# Mutational analysis of a nanobody designed against a bacterial DUF305 protein

The target was a bacterial DUF305 domain-containing protein.

Target sequence: MNTRIAPILTLALAMSAIGSAQAQTAQTQPATDCSANALHAIVEQGNMMAADQKTSGDVDHDAMMMMAAHNKAASDLAEFEMRCGKSQKAKDAAKQAYDSNREQMTMLQKLLETGP

Starting nanobody, numbered sequentially: QVQLVESGGGSVQAGGSLRLSCAASGYTSGILNMAWFRQAPGKGDERVAVIYSGNGRTNYADSVKGRFTISQDNAKNTVYLQMNSLKPEDTALYYCASVTLLPDLYFQWNWGQGTQVTVSS

The two are predicted to dock like this:
């Protein structure tokens, strides 16, 4: 195992101990932040979570973990649109995407809990 | 947060047996599966066995099938790896890992520091 650190690669960063070097890019964004930077941070966090997956040698398991990371990011994007969006049509579409992603993540939980 | 602590490693001659233990503590209710991985010198990590919390199913790497058995003590959130008919190529750092579901559908790997197994000819 090249990294003994937990698979949470905080995109923003690990919590308090980092001194003060790179505080922002891996941090979770505030719930009220509707900026383009907040939007990009959600995507970057999802990409980092998927890229830092441990390889188990079980391709079905590994793909399910990577799908879960991307679906979490997609769910967070949908929440961002529901909170920050100005178009009701877009907000409605985001609600549908959010609900679909949550259902899919529940299915991924069952597969990881019982074996793919 | 889940903490995993391994024990039971050591040195044994080829053909011998060892039993590894992994104690899970913390947020254990979110554990979806637990596994044993190993890292041999100069090689990548290999998952040698997994047990799924939802139904108790197990699976094994081809290299250890028939020789290793993963099991679980539900009362203690402990998993075991019984290793029989050990070979020198089983020499590795063995570590326990878990996949945990945290609130807000966050799926997380956890692993311990590992326990060394050395098999001499």
């Amino acid at each position: 195992m090249n990294t003994r650190i937990a698979p949470i690669l905080t995109l923003a960063l690990a919590m308090s101990a980092i001194g003060s070097a790179q505080a922002q890019t891996a941090q979770t964004q505030p719930a009220t932040d509707c900026s383009a930077n907040a939007l990009h941070a959600i995507v970057e966090q999802g990409n980092m979570m998927a890229a830092d997956q441990k390889t188990s040698g079980d391709v079905d398991h590994d793909a399910m973990m990577m799908m879960a990371a991307h679906n979490k990011a997609a769910s967070d994007l949908a929440e961002f649109e529901m909170r920050c969006g100005k178009s009701q049509k877009a907000k409605d579409a985001a609600k549908q995407a959010y609900d679909s992603n949550r259902e899919q993540m529940t299915m991924l939980q069952k597969l990881l809990e019982t074996g793919p | 947060q889940v903490q995993l602590v391994e024990s039971g490693g050591g040195s044994v001659q080829a053909g011998g047996s060892l039993r590894l233990s992994c104690a899970a503590s913390g947020y254990t209710s979110g554990i979806l599966n637990m596994a044993w991985f190993r890292q041999a010198p100069g090689k990548g990590d290999e998952r040698v066995a997994v047990i799924y919390s939802g139904n108790g199913r197990t699976n094994y790497a081809d290299s250890v099938k028939g020789r290793f058995t993963i099991s679980q003590d539900n009362a203690k959130n402990t998993v075991y790896l019984q290793m029989n008919s050990l070979k020198p190529e089983d020499t590795a750092l063995y570590y326990c890992a878990s996949v945990t579901l945290l609130p807000d559908l966050y799926f997380q790997w956890n692993w311990g520091q590992g326990t060394q197994v050395t098999v001499s000819s």

All structures and outcomes described here were computed, not measured.

## 1. Q108K

Q108, in the binder's CDR3, had no steady contact with the target. Lysine was predicted to be tolerated, without benefit, and was not kept. It only grazed target M65, apparently finding no partner for its charge.

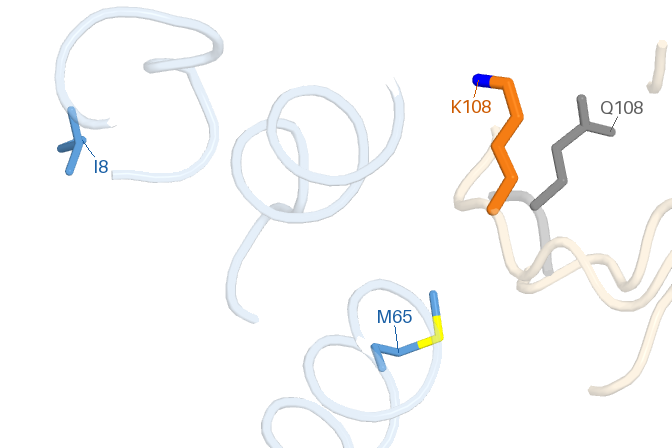
Q108K near target M65, with the old side chain gray, the new one orange and target residues blue. In every panel, a dashed line is a polar contact in that particular model; the discussion ignores those that don't recur across predictions.

## 2. R57Y + L101N

Binder R57, in CDR2, hydrogen-bonded to the backbone of target T114 and G115, while L101, in CDR3, packed against target Q109. Predicted binding was essentially unchanged, and neither mutation was retained. Y57 barely reached T114, whereas N101 hydrogen-bonded to target Q109. Either the old contacts mattered little or the changes offset each other.

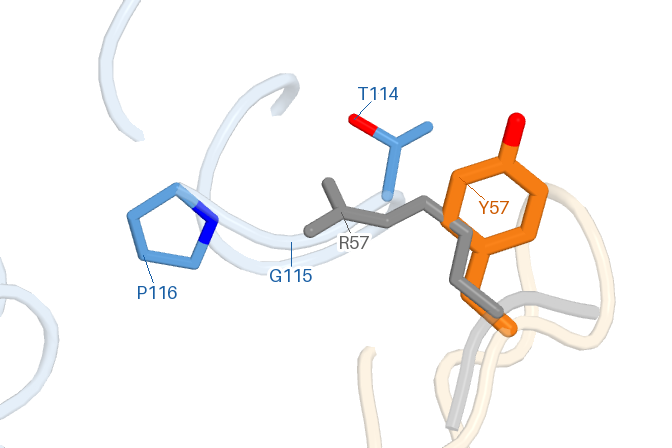
R57Y beside target T114, G115 and P116.

## 3. W109Q

The binder's W109, in CDR3, lay against target helix residues H61 and M65. This mutant outperformed the starting nanobody in silico and became the best design so far. The glutamine still touched M65, while framework R47 gained a backbone hydrogen bond with target S56 and framework Y95 met target K54. Removing the bulky indole may have let the framework settle against this target loop.

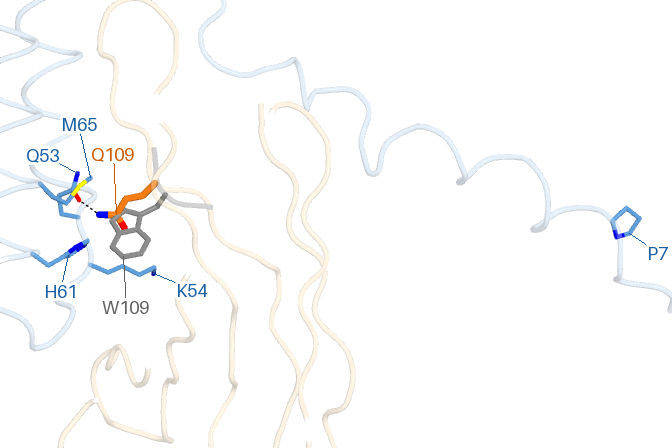
W109Q with target K54, H61 and M65.

## 4. L32M + N33Q

In CDR1, binder L32 packed against target Q109, L112 and E113, and N33 hydrogen-bonded to the L112 backbone. The double mutant was expected to be a stronger binder, and both mutations were carried forward. M32 and Q33 made the same contacts as their predecessors. Longer, flexible side chains may have fitted the helix end more comfortably, but the contacts did not explain the gain, and neither mutation could be credited alone.

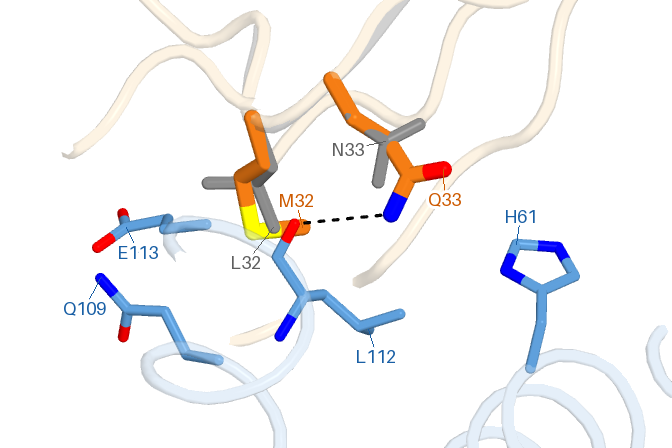
L32M + N33Q against target Q109, L112 and E113.

## 5. Y52F + D104L

Binder Y52, in CDR2, rested on target residues L112 to G115. D104, in CDR3, formed salt bridges with target K72 and R102, though it also lay near the acidic D76 and E79. The pair was predicted to impair binding and was discarded. F52 lost contact with L112, and L104 merely brushed K72. Losing the hydroxyl, the salt bridges or both could have been responsible.

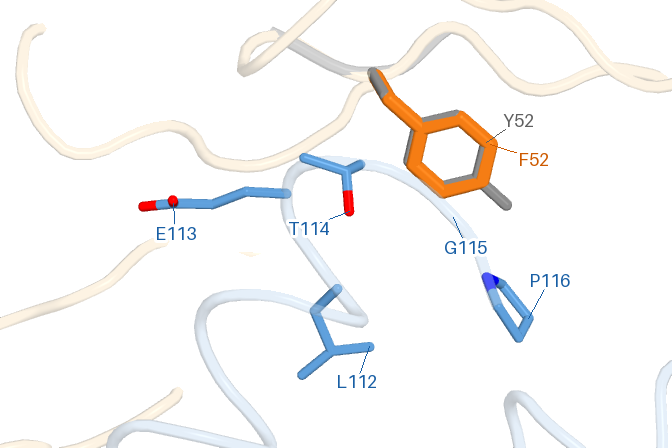
Y52F beside target L112 to P116, with the old binder laid onto the new pose.

## 6. G54P

The backbone of binder G54, in CDR2, hydrogen-bonded to that of target E113. With proline, predicted binding was weaker, so glycine stayed. P54 packed against E113 without the bond, and neighbouring binder N55 lost its packing on target T114. Proline lacks an amide hydrogen and restricts the backbone, either of which could have disturbed this turn.

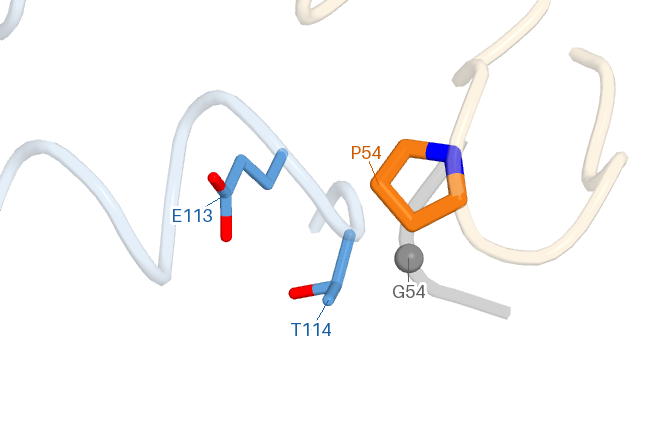
G54P next to target E113 and T114.

## 7. Y52L + R57T

Binder Y52 covered target L112 to G115, and R57 bonded to the backbone from T114 to P116. The mutant was predicted to be severely damaging and was rejected. No reliable pose emerged. Because R57 had been replaced without penalty in mutant 2, loss of the aromatic ring at 52 was the likelier cause, though this was not isolated.

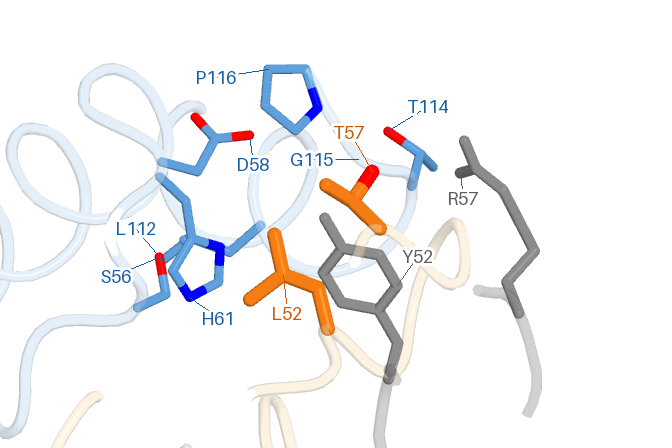
Y52L + R57T with target L112, T114, G115 and P116.

## 8. L105G

Binder L105, in CDR3, packed against target R102 and M105. Glycine was predicted to be advantageous, giving a new best design so far. G105 hardly touched the target, but binder Y106 gained packing on target Q45 and a hydrogen bond to the G46 backbone. Binder D104 exchanged its salt bridge to K72 for a hydrogen bond from its own backbone, and no longer sat near target D76. Glycine probably freed the loop to seat Y106 more fully.

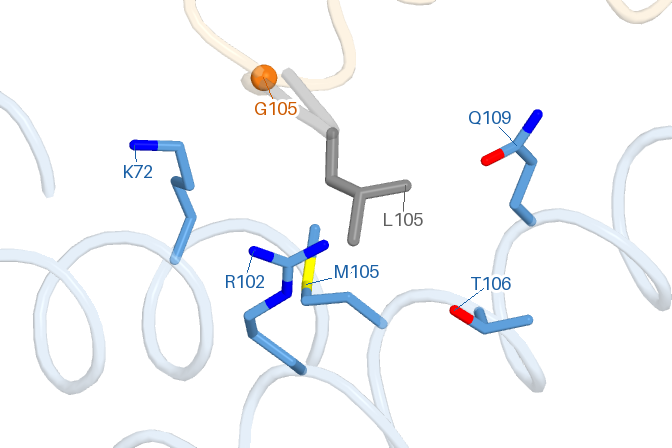
L105G near target K72, R102 and M105.

## 9. Y52Q + Y106H

Binder Y52 lay along target L112 to G115, while Y106 packed against Q45, G46, M49, A69 and K72 and bonded to the G46 backbone. This mutant underperformed the best design so far by a wide margin in silico and was dropped. It could not be placed confidently on the target. Smaller, polar residues may have weakened two anchors at once, but their contributions could not be separated.

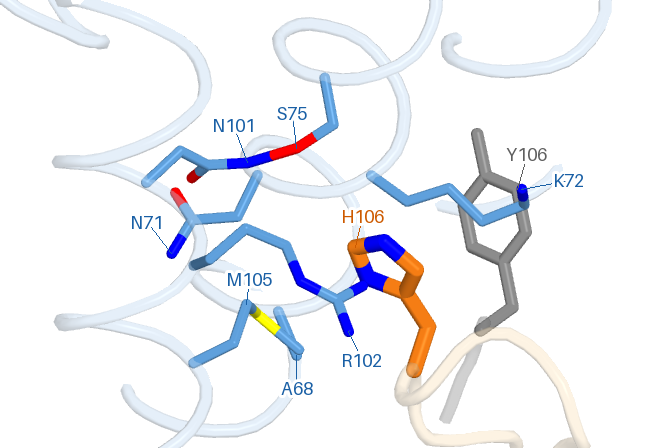
Y106H with target A68, K72, R102 and M105.

## 10. Y106T

Here binder Y106, which spanned the target helices bearing G46 and A69, was changed alone. The mutant was expected to be a much weaker binder and was not adopted. T106 touched only M49, and binder F107 and Q108 lost contact with target M65 and M49, respectively. Threonine was probably too short to fill the site or reach G46.

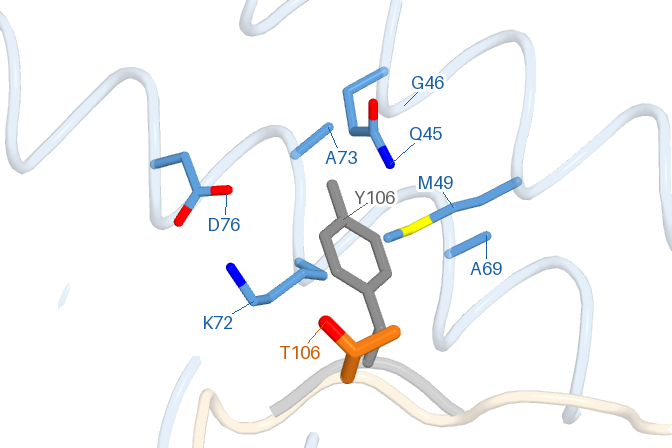
Y106T among target Q45, G46, M49, A69 and K72.

## 11. N55D

Binder N55, in CDR2, packed on target T114 and hydrogen-bonded to its backbone. Aspartate was predicted to be tolerated, but offered no advantage and was not kept. D55 still lay on T114 and bonded instead to the G115 backbone, suggesting that the target's tail could accommodate different bonding patterns.

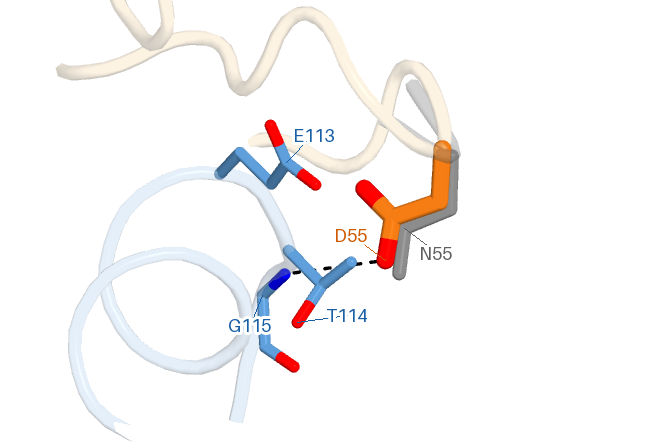
N55D beside target E113, T114 and G115.

## 12. Y52D + D104L

Binder Y52 packed on target L112 to G115, and D104 now bonded to target K72 through its backbone. Predicted binding was far weaker, and the mutant was set aside. No dependable pose was found. D104L had also appeared in the less damaging mutant 5, which cast suspicion on placing a small acid near target L112 and E113, although the two backgrounds differed.

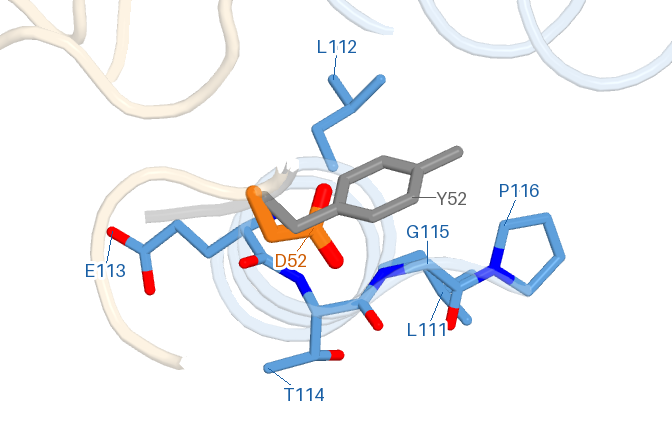
Y52D beside target L111 to P116, with the mutant laid onto the earlier design's pose.

## 13. Y106F

This mutation removed only the hydroxyl of binder Y106, its link to the target G46 backbone. It was predicted to impair binding greatly, and tyrosine was retained. F106 still packed against Q45, M49 and K72, but lost the hydrogen bond and its contacts with G46 and A69. Together with Y106T, this implied that the site needed a hydroxyl held at the far end of a ring.

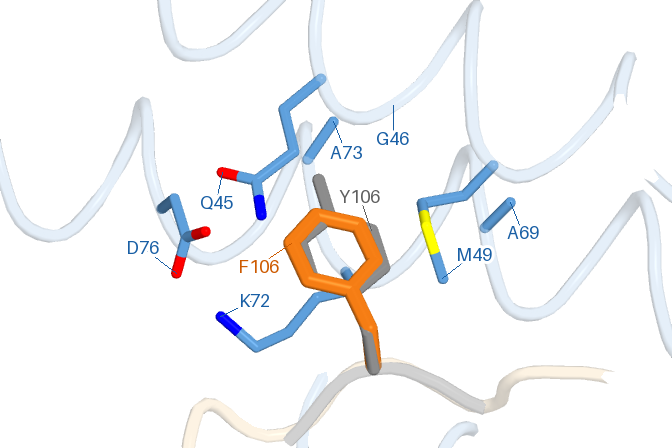
Y106F among target Q45, G46, M49, A69 and K72.

## 14. N55Y

Binder N55, with its packing and hydrogen bond at target T114, was next replaced by tyrosine. The mutant performed on a par with the best design so far in silico and was not carried forward. Y55 kept the packing but not the bond, while binder S53 regained a backbone bond with target E113. As with N55D, side-chain identity seemed to matter little here.

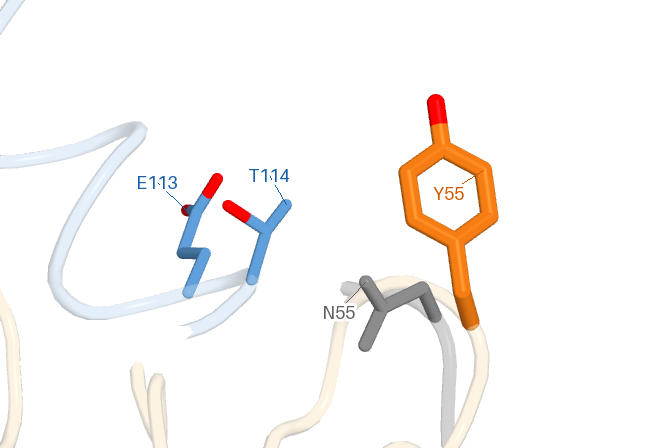
N55Y next to target E113 and T114.

## 15. R57E

Binder R57 hydrogen-bonded to the backbone of target T114 and G115. Reversing its charge left predicted binding about the same, and arginine stayed. E57 made only glancing contact with T114. The arginine's bonds therefore seemed dispensable, strengthening the case against Y52L in mutant 7.

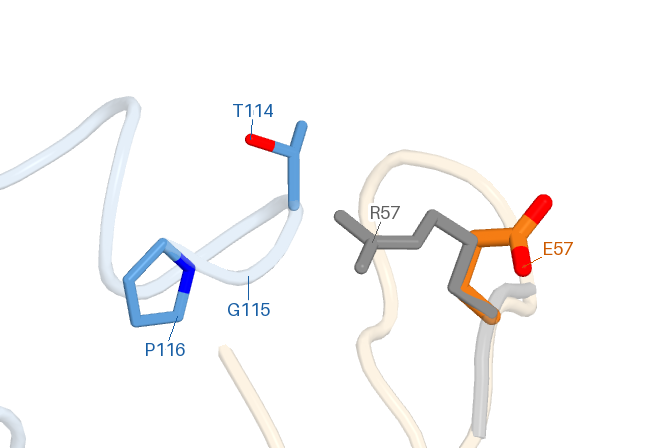
R57E near target T114, G115 and P116.

## 16. D104E

Binder D104 contacted target K72 through a backbone hydrogen bond. Glutamate was predicted to be neutral and was not adopted. E104 preserved the bond, as might be expected of an interaction that did not involve the binder's side chain.

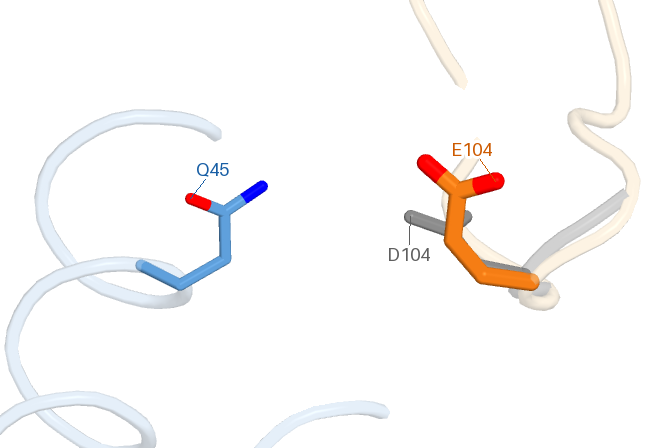
D104E with target Q45.

## 17. Q33L

The side chain of binder Q33 hydrogen-bonded to the backbone of target L112. The leucine mutant was expected to be a weaker binder and was rejected. L33 only skimmed target H61 and L112, and binder R47 lost its backbone bond with target S56. The position probably needed a hydrogen-bond donor, which asparagine and glutamine both supplied.

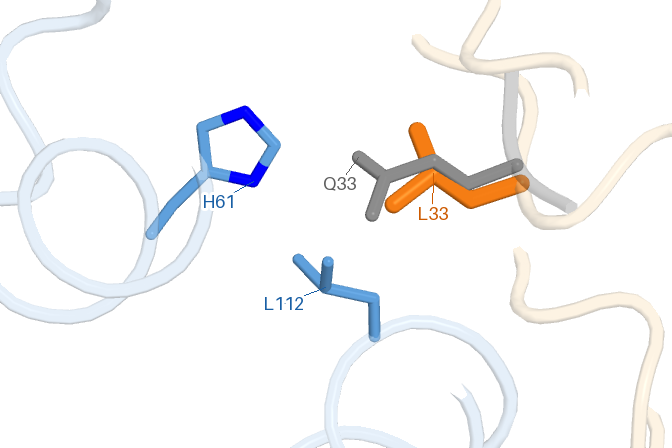
Q33L near target H61 and L112.

## What the predictions favored

The best design overall was mutant 8, carrying L32M + N33Q + L105G + W109Q. It had a confidently modelled interface and far outperformed the starting nanobody in silico.

Final sequence: QVQLVESGGGSVQAGGSLRLSCAASGYTSGIMQMAWFRQAPGKGDERVAVIYSGNGRTNYADSVKGRFTISQDNAKNTVYLQMNSLKPEDTALYYCASVTLLPDGYFQQNWGQGTQVTVSS

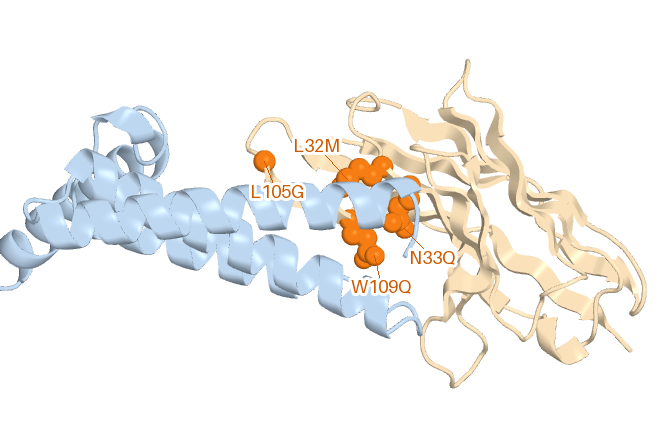
The final complex, with the target pale blue, the binder pale orange and the mutated side chains as orange spheres.

The predictions most clearly favored tyrosine at binder position 106, packed between target helices with its hydroxyl reaching G46. At the target's C-terminal end, they favored an amide at binder 33 bonding to L112, glycine at 54 pairing with E113, and probably tyrosine at 52, although that residue was never mutated alone. Binder F107, on target M65, A68 and L112, and framework R47, salt-bridged to target D58, also contributed contacts but went untested.

Less bulk was favored within CDR3, with glycine at 105 and glutamine at 109, while methionine at 32 was supported only alongside Q33. Binder positions 55 and 57 accepted varied side chains, and 104 accepted either acid. The changes to avoid were shortening Y106 or removing its hydroxyl, proline at 54, leucine at 33 and, less certainly, a non-aromatic residue at 52.